A binder for this site has to cover a helical surface rich in leucine and aromatic side chains while accommodating the aspartates, glutamines and arginine mixed in with them. The target is a hemerythrin HHE cation binding domain-containing protein from Micromonosporaceae, and the binder is a 70-residue minibinder that meets it with two helices and their connecting loop. Every structure and binding effect described here is computed, not measured.

Target sequence: MVTGPIQQPSTVSPAARPPAARRPLLPGDVPALVRALAVPVREPGWRDALSHRLGPVRHGFAEHVRLTEGPTGLYAELRHQAPRLDRGVRLLTREHALIVAALAALQHAVERPEVAAEELHGRIGELLRALHRHRQRGADLLWEAYQADLGGED

Starting binder: MTDEERRQELIRMAKARIKELAEAIRASPDLAVDLLREVLRVLKVGNRLKRGDPGVDFDEAQDVIENPGR

Folding the sequences together gives this model.
Amino acid sequence: MVTGPIQQPSTVSPAARPPAARRPLLPGDVPALVRALAVPVREPGWRDALSHRLGPVRHGFAEHVRLTEGPTGLYAELRHQAPRLDRGVRLLTREHALIVAALAALQHAVERPEVAAEELHGRIGELLRALHRHRQRGADLLWEAYQADLGGED
Amino acid sequence: MTDEERRQELIRMAKARIKELAEAIRASPDLAVDLLREVLRVLKVGNRLKRGDPGVDFDEAQDVIENPGR
């Protein structure tokens, strides 16, 4: 009555929340690879640019693996809380190994001058598709946990 | 509100929060590990509520469901 519809747009709890500017622990690795692919083949130094961008991407993905796969990692907890997701978690883990290997192979290929630019671009494209599938499959798995009614029988 | 009514309400809230977080993960441009952590915190509390664990503090559970990033 006296108060308008928006007297205070406040949250229920003041200010205990961490700063909104916090970045994910995983770097934006996919955007970095997309930017590497955007370097024109005719641009001088495009191989060096790609090589320099791969280092941070490899590091960020290795950190993702460490945070998810360890015995105290997020995948172990997910399997514990939602046992029916075990097969999906194993698939995500297998994808980790494949992506790690693909990143290492790409770094090696970039450093070999005899490897053609077309081959490098093909490998980058395959890697980007694998990263995209991995992200989507991870999201689908969490959606499955929700659909399975909080991971348990009822 | 009875304890059973509150427990069922908290379970419903946990399901809604997980849906919201899953949608955020699907929309994320990266691997969204922080959002995965949030989902797991809510899922853990929701499973305890659903099982009827006798040691669950409803105020604490509500705080996790409403603020899983903390």
């Amino acid at each position: 009555m006296v108060t308008g519809p928006i007297q205070q747009p406040s949250t229920v709890s003041p200010a205990a929340r961490p700063p909104a500017a916090r970045r994910p622990l995983l770097p934006g690795d996919v955007p970095a690879l997309v930017r590497a692919l955007a370097v024109p083949v005719r641009e001088p130094g495009w191989r060096d640019a790609l090589s320099h961008r791969l280092g941070p991407v490899r590091h960020g993905f290795a950190e993702h693996v460490r945070l998810t796969e360890g015995p105290t990692g997020l995948y172990a907890e997910l399997r514990h809380q939602a046992p029916r997701l075990d097969r999906g978690v194993r698939l995500l883990t297998r994808e980790h190994a494949l992506i790690v290997a693909a990143l290492a192979a790409l770094q090696h290929a970039v450093e070999r001058p005899e490897v053609a630019a077309e081959e490098l671009h093909g490998r980058i494209g395959e890697l980007l598709r694998a990263l995209h599938r991995h992200r989507q499959r991870g999201a689908d798995l969490l959606w499955e946990a929700y659909q399975a009614d909080l991971g348990g029988e009822d | 509100m009875t304890d059973e009514e509150r427990r069922q309400e908290l379970i419903r809230m946990a399901k809604a929060r997980i849906k919201e977080l899953a949608e955020a993960i699907r929309a994320s441009p990266d691997l969204a590990v922080d959002l995965l952590r949030e989902v797991l915190r809510v899922l853990k509390v929701g499973n305890r509520l659903k099982r009827g664990d006798p040691g669950v503090d409803f105020d604490e559970a509500q705080d996790v469901i409403e603020n899983p990033g903390r």

Each trial modifies the parent, meaning the best design so far, and substitutions carry forward only where I say so. Residues are the binder's unless marked as the target's.

Benchmarked against the starting parent, Leu31 to Phe with Asn47 to Tyr ranks higher for predicted binding. In the loop, Phe31 keeps leucine's contacts with target Phe61 and His64 and reaches target Val30, Val57 and Leu131, suggesting a better-filled hydrophobic pocket. On helix 2, Tyr47 trades hydrogen bonds to target Gln81 for packing against target Gln81, Asp149 and Leu150. The binder also shifts, and neither substitution can take sole credit. Both carry forward.

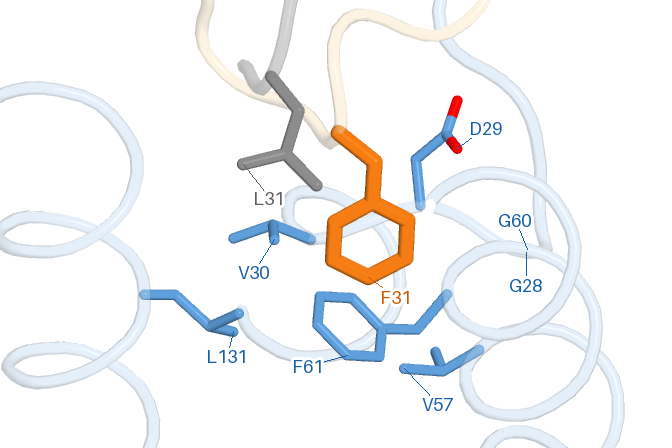
Leu31 to Phe near target Val30, Val57, Phe61 and Leu131, with the old side chain gray, the new one orange and target residues blue. The close-ups each come from a single predicted structure, whose polar contacts are dashed; the text goes by what most predictions agree on, which may be fewer bonds.

For Lys19 to Leu with Val39 to Met, the predicted change in binding is essentially nil. Position 19 on helix 1 still lies against target Trp143 and Tyr146, and position 39 on helix 2 against target Leu142. Leucine plausibly replaces the packing supplied by lysine's hydrocarbon stem.

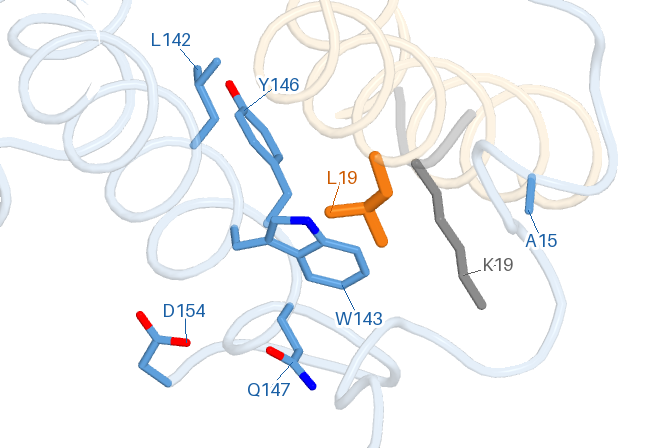
Lys19 to Leu near target Trp143 and Tyr146.

Glu23 to Trp with Glu38 to Asp appears inconsequential for modelled binding. Glu23 only grazes target Trp143, and the larger tryptophan finds no lasting partner. Asp38 preserves the negative charge and the salt bridge to target Arg23.

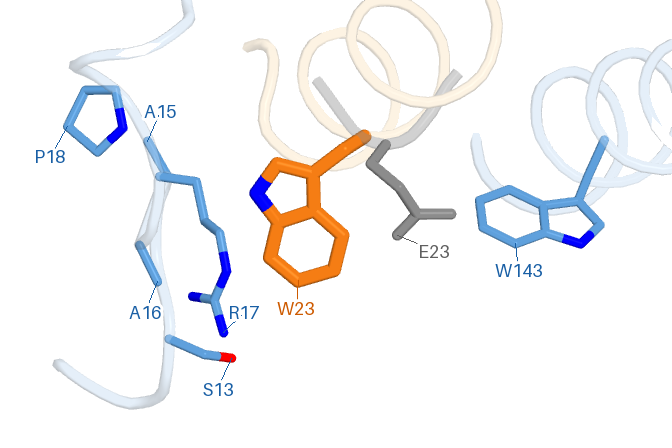
Glu23 to Trp near target Arg17, Pro18 and Trp143.

The bottom line on Asp30 to Leu is poorer predicted binding. This loop aspartate sits beside target Asp29, so removing a like charge sounds helpful. Leucine keeps that contact, while Ala22 loses its touch on target Leu142. The local contacts do not explain the decline.

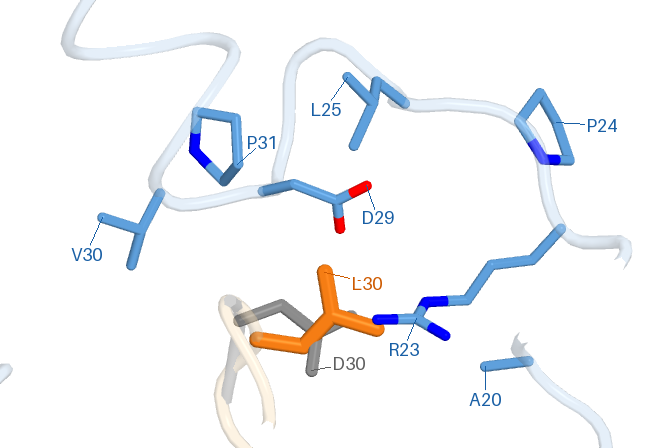
Asp30 to Leu near target Leu25, Asp29 and Val30.

Val33 to Arg with Leu43 to Asn amounts to a large predicted setback. On helix 2, Arg33 keeps valine's contact with target Glu63 but loses target His64. Asn43 exchanges light contacts with target Leu74, Leu78 and Leu150 for a hydrogen bond to target Tyr146, and the binder shifts. Losing nonpolar surface at either position could be responsible.

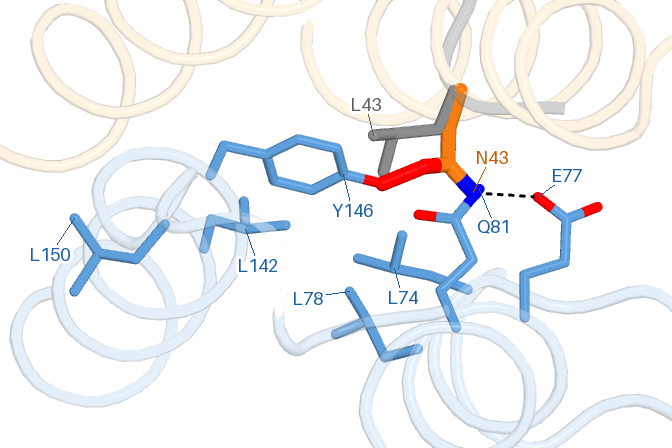
Leu43 to Asn near target Leu74, Leu78, Tyr146 and Leu150.

Lys50 to Leu is expected to leave the binder about as potent as the parent. Both side chains rest on target Leu150, and leucine's added contact with target Asp149 brings no evident benefit.

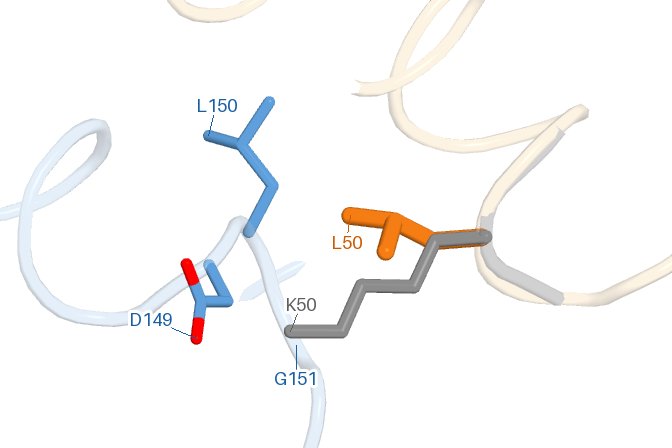
Lys50 to Leu near target Asp149 and Leu150, with the old binder laid onto the new pose.

Compared with the parent, Ser28 to Trp with Leu43 to Trp ranks lower for predicted binding. Loop position 28 keeps its backbone hydrogen bond to target Arg135. Where Leu43 makes only light contacts, Trp43 presses against target Leu78, Gln81 and Ala145 and hydrogen-bonds to that glutamine. The extra bulk may be awkward at either site, though the contacts reveal no clear cause.

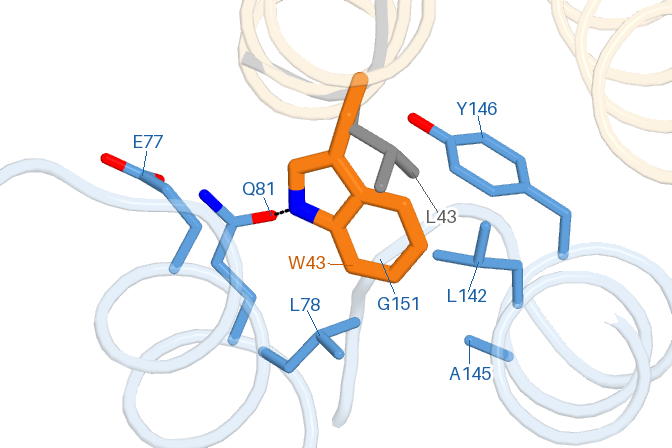
Leu43 to Trp near target Leu78, Gln81 and Ala145.

For Asp34 to Leu with Leu35 to Glu, computed binding stays about level. Position 34 loses its salt bridge to target Arg23 but still touches it, and position 35 has no consistent target partner before or after. A new salt bridge between Arg37 and target Glu63 may compensate.

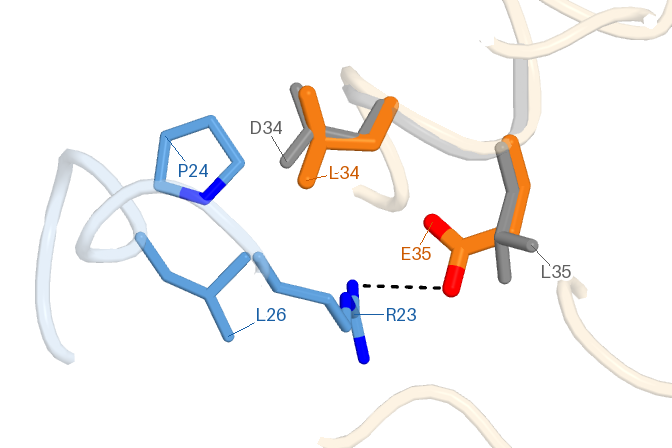
Asp34 to Leu and Leu35 to Glu near target Arg23, Pro24 and Leu26.

Lys15 to Ala with Arg26 to Glu appears severely detrimental to predicted binding. In the parent's helix 1, Lys15 lies along target Tyr146 and Leu150 and hydrogen-bonds to the backbone of target Gly151, while Arg26 forms a salt bridge with target Asp140. The variant cannot be placed reliably, so its contacts are unknown. Alanine's short reach and repulsion between glutamate and the target aspartate are both plausible causes.

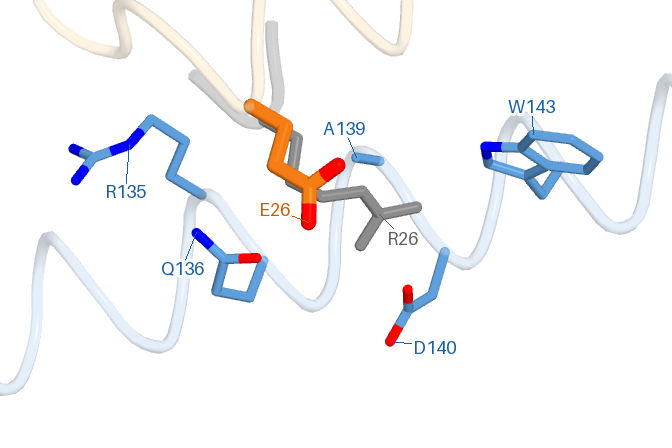
Arg26 to Glu near target Gln136 and Asp140, with the variant laid onto the parent's pose.

The verdict on Lys19 to Tyr with Ala24 to Phe is much poorer predicted binding. In the parent, Lys19 leans on target Trp143 and Tyr146, while Ala24 has no regular target contact. No trustworthy binding geometry emerges for the variant, leaving it unclear which ring causes trouble or why.

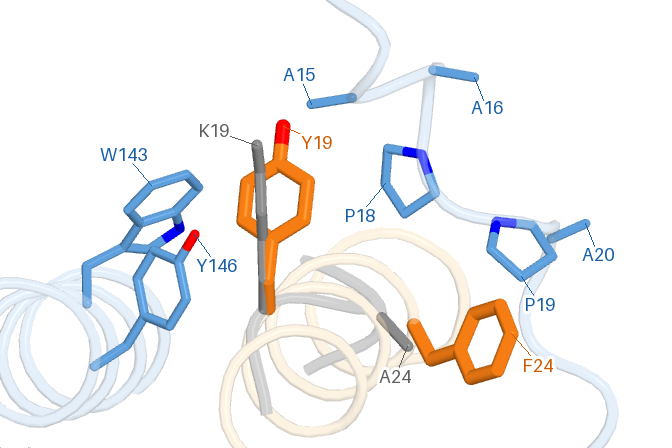
Lys19 to Tyr and Ala24 to Phe near target Pro18, Trp143 and Tyr146, with the variant laid onto the parent's pose.

Taken together, Arg26 to Glu and Phe31 to Arg are a major setback in the model. The variant's placement is too uncertain to assign contacts. In the parent's geometry, glutamate would face target Asp140, and arginine would replace the ring nestled against target Phe61 and Leu131 with a charge. Either mismatch could be costly.

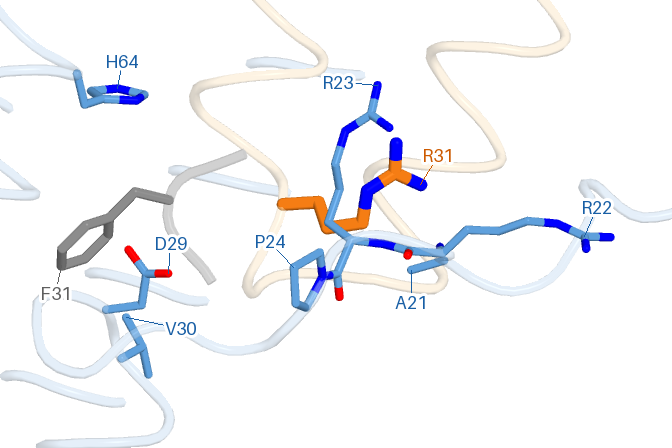
Phe31 to Arg near target Asp29, Val30 and His64, with the variant laid onto the parent's pose.

Leu40 to Glu may leave the binder's predicted potency where it is. This helix 2 position keeps target Gly73 and Leu74 as neighbors and loses target Glu77. Glutamate's methylenes may supply enough packing, and new hydrogen bonds from Asp30 to the target backbone could offset a cost.

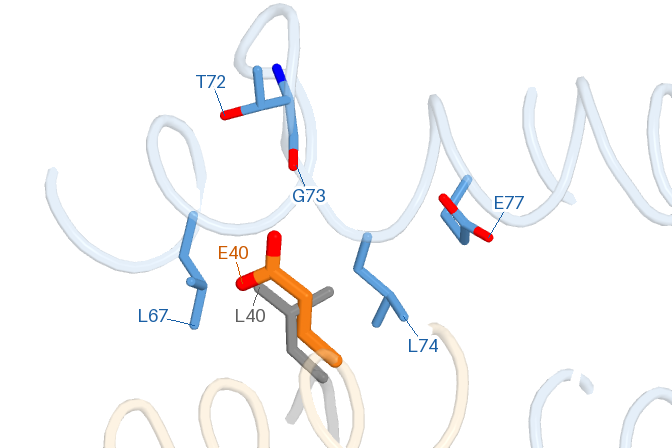
Leu40 to Glu near target Gly73, Leu74 and Glu77.

Set against the parent, Glu20 to Thr with Arg37 to Phe ranks about equally for predicted binding. Neither residue at position 20 engages the target consistently. Phe37 turns arginine's glancing contact with target Leu67 into fuller packing, without an apparent payoff.

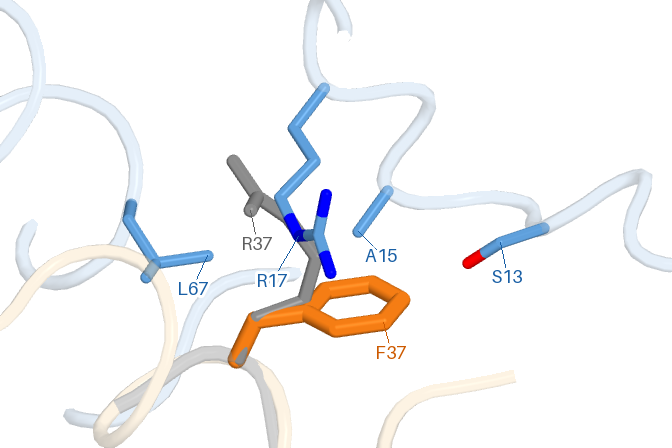
Arg37 to Phe near target Arg17 and Leu67, with the old binder laid onto the new pose.

For Ala22 to Ile, the predicted change in binding is a large increase. From helix 1, alanine reaches only target Leu142, whereas isoleucine contacts target Ala139, Leu142 and Trp143. The branched side chain probably fills a hydrophobic hollow that a methyl group leaves partly empty. Asp30 also gains contacts, but Ile22 is the only substitution, so it earns the credit and carries forward.

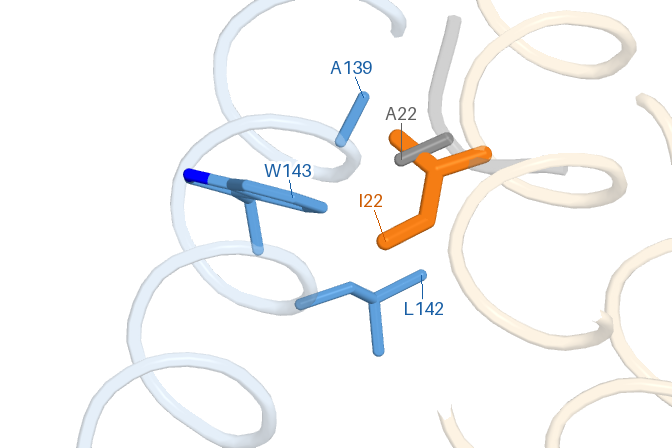
Ala22 to Ile near target Ala139, Leu142 and Trp143.

Ile18 to Leu with Glu38 to Gln seems to matter little for modelled binding. Ile18 sits against target Tyr146, while leucine only brushes target Tyr146 and Leu150. In this parent, position 38 has no persistent target contact, and glutamine adds none.

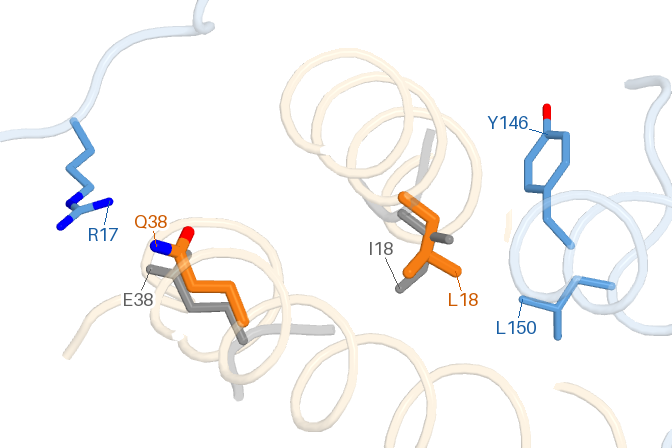
Ile18 to Leu and Glu38 to Gln, shown with target Arg17, Tyr146 and Leu150.

The bottom line on Leu36 to Met with Tyr47 to Arg is improved predicted binding. Leu36 only skims the target, whereas flexible Met36 settles against target Leu74, Gly138 and Leu142. Arg47 replaces tyrosine's hydrogen bond to target Asp149 with a salt bridge and hydrogen-bonds to target Gln81. The binder shifts too, bringing Phe31 against target His134 and Arg135. Closer packing and charge pairing may both contribute, and both substitutions carry forward.

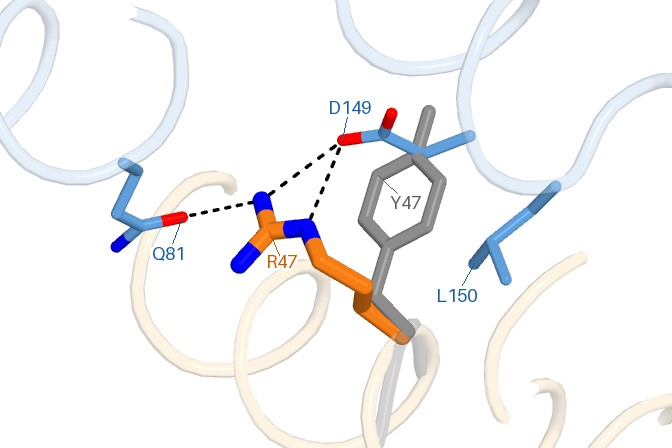
Tyr47 to Arg near target Gln81, Asp149 and Leu150, with the old binder laid onto the new pose.

Lys15 to Phe with Asp30 to Met adds up to a predicted setback. Phe15 still contacts target Tyr146 and Leu150 but cannot reproduce lysine's hydrogen bonds to the backbone of target Leu150 and Gly152. Met30 likewise gives up a hydrogen bond to the backbone of target Leu25, instead resting against target Leu25, Asp29 and Val30. Nonpolar contact may be a poor replacement for one or both interactions.

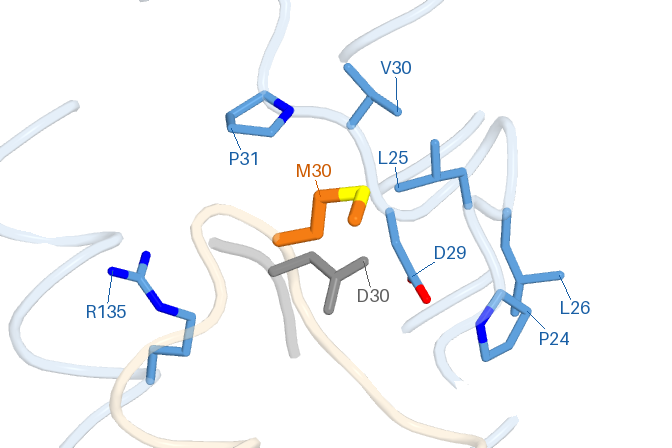
Asp30 to Met near target Leu25, Asp29 and Val30.

The best design overall carries Ala22 to Ile, Leu31 to Phe, Leu36 to Met and Asn47 to Arg, and it ranks far above the start for predicted binding.

Final binder: MTDEERRQELIRMAKARIKELIEAIRASPDFAVDLMREVLRVLKVGRRLKRGDPGVDFDEAQDVIENPGR

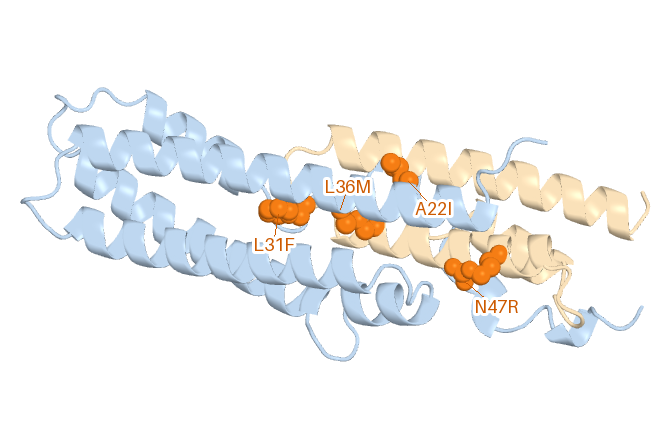
The whole final complex, with the target pale blue, the binder pale orange and side chains that differ from the start as orange spheres.

For this target, the predictions favor well-fitted hydrophobic side chains flanked by polar anchors. The clearest case is isoleucine at 22, against target Leu142 and Trp143. Phenylalanine at 31, by target Phe61 and Leu131, and methionine at 36, by target Leu74 and Leu142, are supported only by paired substitutions. With the same caveat, the models favor Arg26 and Arg47 opposite target Asp140 and Asp149, respectively, Lys15 bonding to the target backbone, and leucine at 43.

The predictions argue against a hydrophobic replacement for Asp30. Paired trials also cast suspicion on an acid at 26, arginine at 31, asparagine or tryptophan at 43, and rings at 19 and 24 together. Positions 23, 38, 40 and 50 tolerate the substitutions tried but show no predicted gain from them.